# A nanobody against a bacterial MerR family regulator

The nanobody covers a mostly helical surface of its target, a bacterial MerR family transcriptional regulator. Leucine, valine and phenylalanine side chains form a greasy patch there, bordered by aspartates and arginines. All structures and binding effects below come from computer models, not measurements.

Target sequence: MKTIDLQAFLLDSRIERVVLERWIARRWVLSIDDDGQPVLTDADAARACFIRDLTRDFGVNDEGIDLVLHLVDQLHGLRRMLADVRVQLDTVSPGQRDSTG

Starting nanobody: QVQLQESGGGLVQSGGSLRLSCAASRNILDFLLMGWYRQAPGNQRELVASILSGGITRYVDSVKGRFTISRDIAENTVYLQMNSLNPEDTAVYYCKGTDFGDGGLVSYWGKGTQVTVSS

Here is the predicted structure of the unmutated complex.
């Protein structure tokens, strides 16, 4: 997990700082506060760009963004749970023949 | 690891057409959002066209009516048909896809393909 240069990110993404701070306050973007400055990972930056794309390009309103992010987070959680179940099945499934030679 | 690879760029005369392809290493329906971006020398990378997983498309005003984003799900490929090209369309064109990585959402980018439109 890697933190980003916030000033460079805001310039490149064309997201206003006050807008990003509002999204953090709404818990749409997770951030760790370091001495009054938001600290974002690269995943947080990708999430902010996703919200920007939906609002700017597709005209999704705030209620729609809130719903979409909730569903996206549920989907991510389900995908991780499925991956964990498959690992457990590989470790405890008797009868799975090993070895191609 | 997700890979996006653009192709189809080149040199074309003003008024001409090109079709760009973006081949994905996974099912393109898994992306929440895919799109084409372009970057001319000295400028920031800018959106050209985007497509949601459900198929709804959007275009920047400067390309509306001239460019069409589409996809072939069976080939895991997104296309950008570019018609009535003019020199202002000269840029490196990048494919972008938004999907999940290990730690949350990730933006995946191709390496880019050069489009040059001569007068």

Numbering is sequential along each chain, not by an antibody scheme. Each mutant is built on and compared with the template, the best design so far. Every swap is in the binder.

## 1. L33->A and I56->S

L33 in CDR1 touches target F50, D53 and F58, while I56 in CDR2 rests on F58. With both swaps, predicted binding deteriorates sharply. No reliable pose emerges. Both swaps strip carbon from around target F58, a plausible cost, but their shares cannot be separated.

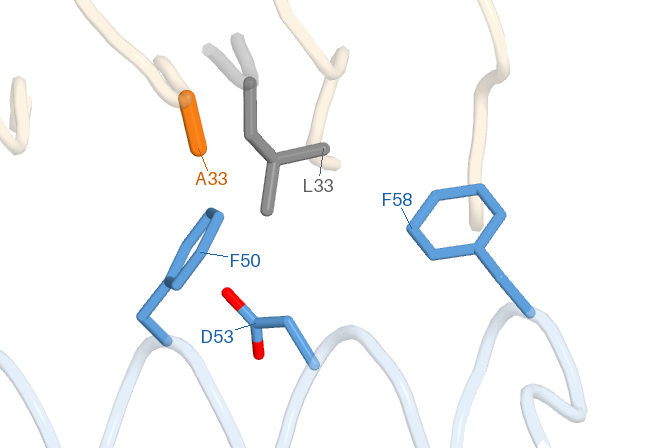
L33->A beside target F50, D53 and F58, with the old side chain gray, the new one orange and target residues blue. In every panel, a dashed line is a polar contact in that particular model; some don't hold up in repeat predictions, and the text doesn't count them.

## 2. L52->Y and F100->V

L52 in CDR2 lies against target F58, and F100 in CDR3 contacts V72, L75, H76 and R79. Together, the swaps appear to strongly disfavor binding in the model. The complex is too uncertain to read. Tyrosine may crowd one site, or valine may underfill the other.

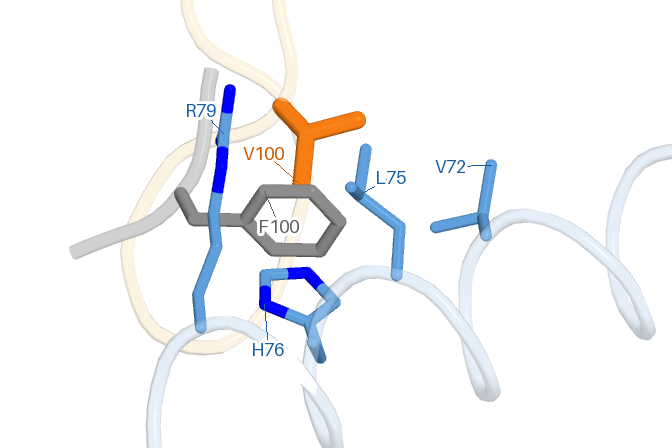
F100->V with target V72, L75, H76 and R79.

## 3. F100->Y and L105->I

F100 sits by target V72, L75, H76 and R79, and L105, also in CDR3, covers A46, R47 and F50. One would expect this mutant to bind more weakly than the template. Its pose is uncertain. An added hydroxyl or a shifted branch could disturb close packing, though neither is tested alone.

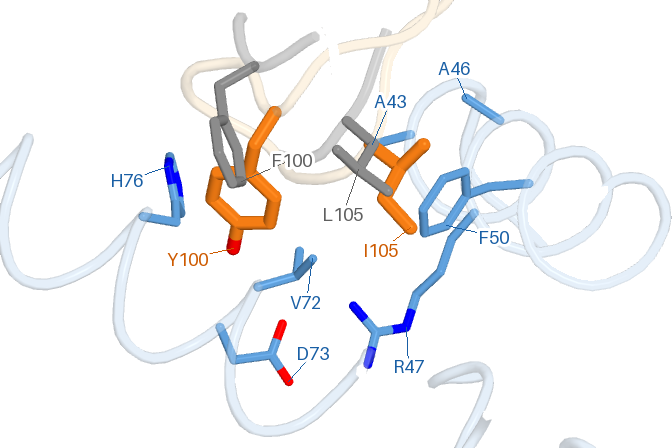
F100->Y and L105->I laid onto the earlier pose, with target A43, A46, R47, F50, V72, D73 and H76.

## 4. L33->E

L33 contacts target F50, D53 and F58. The glutamate mutant is predicted to be a better binder, and it becomes the template.

E33 rests against target D53, with its negative charge close to both D53 and D57, and binder K96 loses its salt bridge to D53. Neither looks helpful. However, binder D30 gains a salt bridge and a backbone hydrogen bond to target R79, and binder L52 now reaches target L54. The benefit may come from this resettling of the interface.

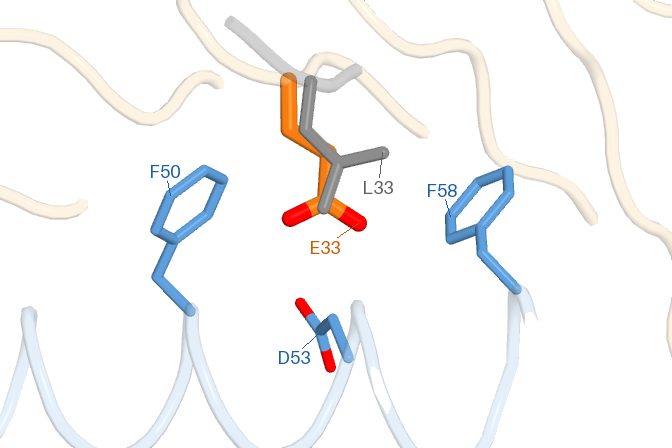
L33->E with target F50, D53 and F58.

## 5. R58->K

Binder R58, in CDR2, lies on target D57 and F58 and hydrogen-bonds to the D57 backbone. Lysine is predicted to make the nanobody bind better, and K58 joins E33 in the template. It keeps the packing but loses the hydrogen bond, so that bond seems dispensable. The contacts do not explain the gain.

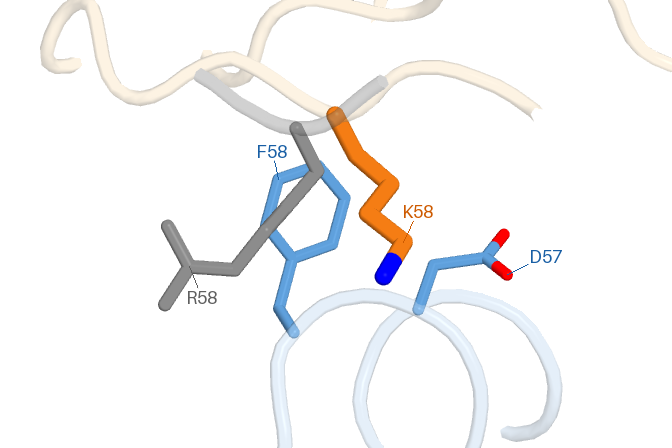
R58->K with target D57 and F58.

## 6. L52->A and K58->R

L52 now touches target L54 and F58, while K58 touches D57 and F58. The pair seems to hurt predicted binding badly. The model cannot place the binder with confidence. Arginine has already ranked below lysine, and alanine probably leaves a hydrophobic gap, so both may contribute.

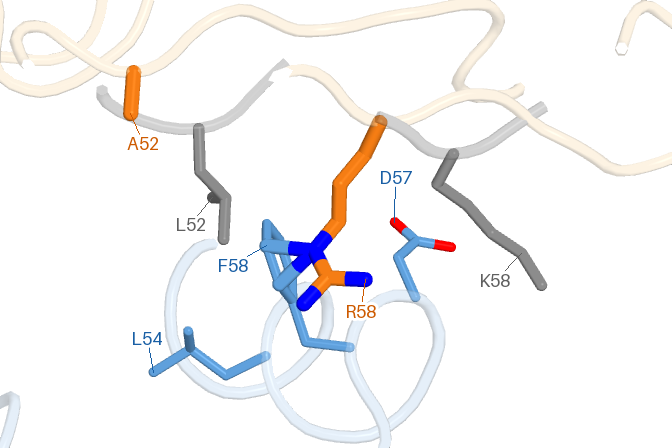
L52->A and K58->R with target L54, D57 and F58.

## 7. L32->F

L32 in CDR1 nestles against target F50 and V72. With phenylalanine, computed binding falls far below the template's. No dependable pose is found. The ring is just as greasy a partner, but may be the wrong shape for a space that suits leucine.

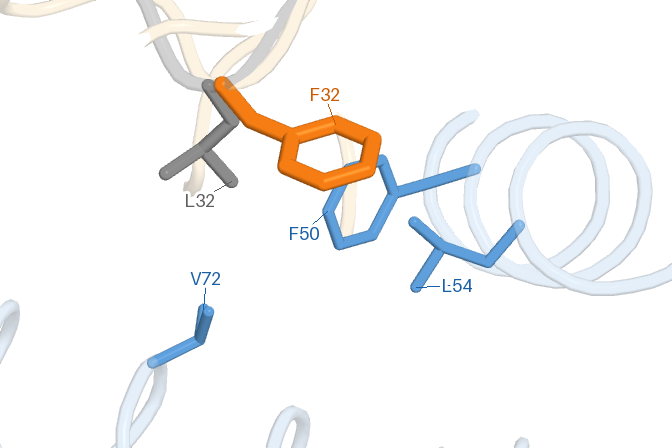
L32->F laid onto the earlier pose, with target F50, L54 and V72.

## 8. K58->Y

K58 leans on target D57 and F58. Taken on its own, tyrosine appears to favor binding in the model, so the template now carries E33 and Y58. The same two target residues are contacted. A flat, rigid ring probably covers them better than a flexible charged chain, even next to an aspartate.

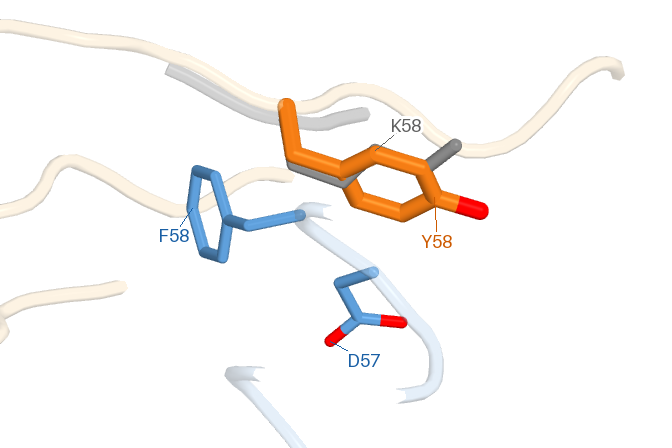
K58->Y with target D57 and F58.

## 9. L52->V

L52 spans target L54 and F58. One would expect the valine mutant to bind far more weakly. It has no convincing pose. Valine is shorter and branches nearer the backbone, so it may not reach both partners.

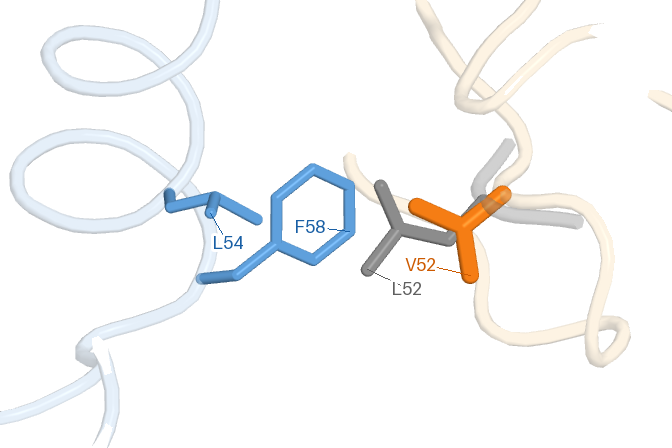
L52->V laid onto the earlier pose, with target L54 and F58.

## 10. L32->P

L32 contacts target F50 and V72. Proline is predicted to give a much poorer binder. The model offers no trustworthy placement. Proline shortens the side chain's reach and constrains the backbone, either of which could spoil the fit of CDR1.

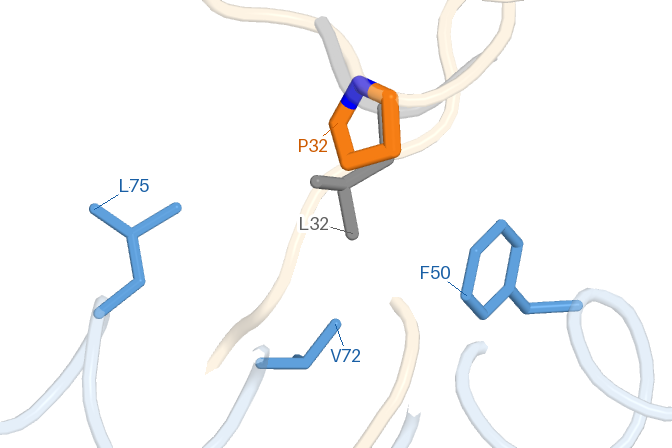
L32->P laid onto the earlier pose, with target F50, V72 and L75.

## 11. Y58->F

Y58 covers target D57 and F58. The phenylalanine mutant is predicted to bind about as well, and the template keeps tyrosine. Both contacts persist without the hydroxyl, suggesting that the ring does the work.

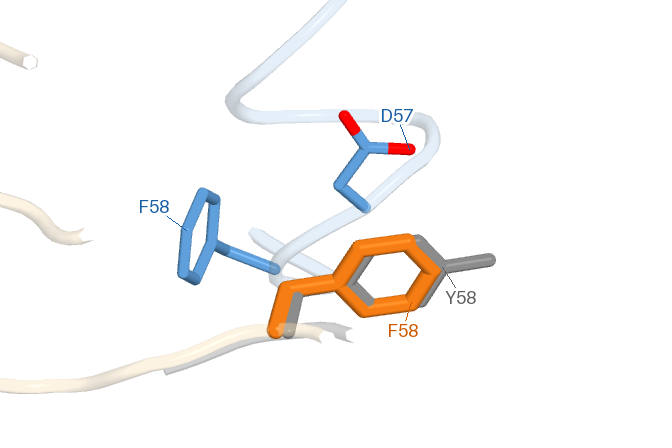
Y58->F with target D57 and F58.

## 12. E33->A

E33 touches target D53 and shares its charge with nearby D53 and D57. Alanine seems to hurt predicted binding severely. The pose becomes unreliable, so removing the repulsion is not enough. The position probably needs a side chain long enough to meet D53.

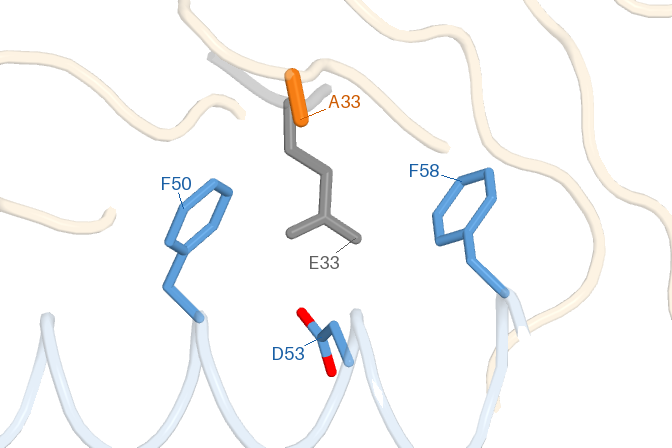
E33->A with target F50, D53 and F58.

## 13. L52->F

L52 sits against target L54 and F58. With phenylalanine, modelled binding deteriorates steeply. No clear pose results. Since smaller valine also fares badly, the site seems to select for leucine's shape as well as its hydrophobicity.

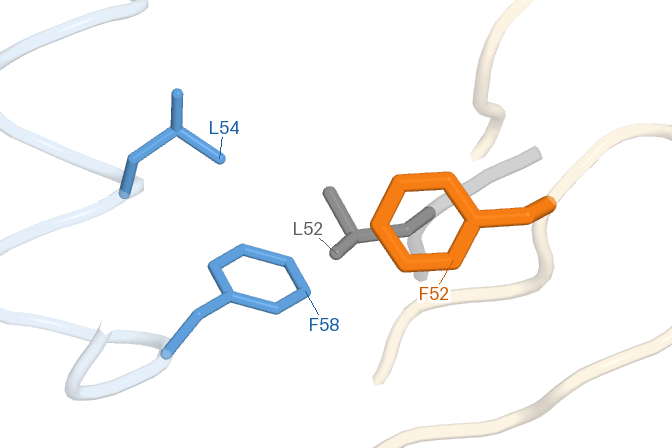
L52->F with target L54 and F58.

## 14. K96->L

K96 in CDR3 lies near target R52, another positive charge, and no longer forms its salt bridge with D53. Leucine appears to strongly disfavor binding in the model. There is no confident complex, and the contacts do not explain why. Lysine might offset the acidic neighborhood or support the loop.

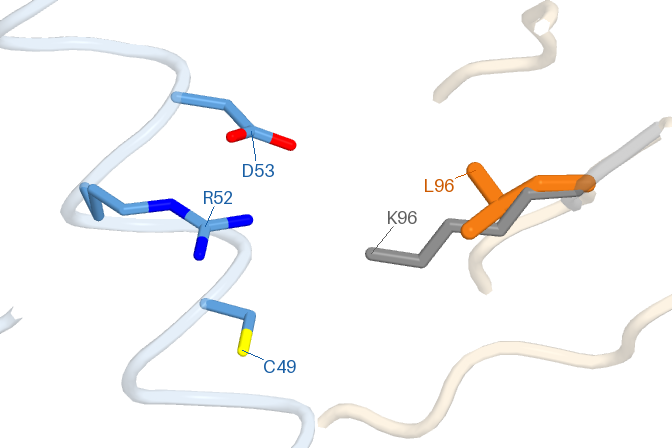
K96->L laid onto the earlier pose, with target C49, R52 and D53.

## 15. E33->S and Y58->R

E33 rests on target D53, and Y58 on D57 and F58. One would expect this mutant to bind much more weakly. Its placement is unresolved. Serine is short like alanine, and arginine gives up the favored ring, so either could be responsible.

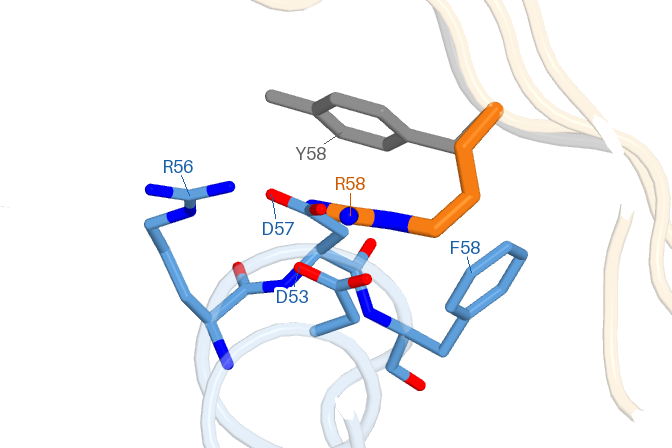
Y58->R laid onto the earlier pose, with target D53, R56, D57 and F58.

## 16. E33->Q and D99->G

E33 touches target D53 despite their like charges, and D99 in CDR3 forms a salt bridge with target R79. The double mutant is predicted to be a better binder and becomes the template.

Q33 keeps the packing and adds a hydrogen bond to D53, while G99 makes no lasting target contact. Glutamine offers glutamate's length without its charge, an attractive explanation, but glycine could also help by freeing the loop. Neither swap is tested alone.

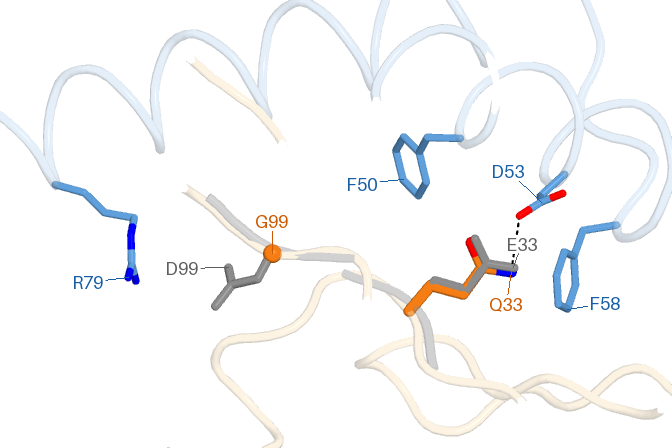
E33->Q and D99->G with target F50, D53, F58 and R79.

## The final design

The best design is mutant 16, which differs from the start by L33->Q, R58->Y and D99->G. It is predicted to bind far better than the starting nanobody, with a confidently modelled interface.

Final nanobody: QVQLQESGGGLVQSGGSLRLSCAASRNILDFLQMGWYRQAPGNQRELVASILSGGITYYVDSVKGRFTISRDIAENTVYLQMNSLNPEDTAVYYCKGTGFGDGGLVSYWGKGTQVTVSS

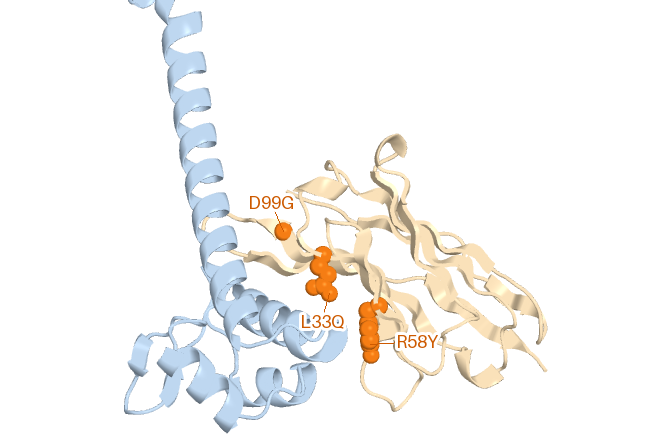
The final complex, with the target pale blue, the binder pale orange and side chains that differ from the start as orange spheres.

## What this target wants

The predictions favor closely fitted hydrophobic side chains on the greasy patch: binder L32 against target F50 and V72, and binder L52 against L54 and F58. Every replacement tried at these positions, larger or smaller, is predicted to weaken binding greatly. Binder I56, F100 and L105 extend the packing and seem worth keeping, though they are changed only in pairs of swaps. Framework Q44, never varied, hydrogen-bonds to target R14 and the L11 backbone.

At the acidic edge, the models favor an aromatic ring at binder position 58, over target D57 and F58. They also favor a long polar side chain at binder position 33, facing D53, with glutamine in the best design. Short residues at 33 and leucine in place of K96 are best avoided. Charge pairing alone is a poor guide here: predicted binding can improve as a salt bridge disappears, and collapse when a like-charge pair is removed.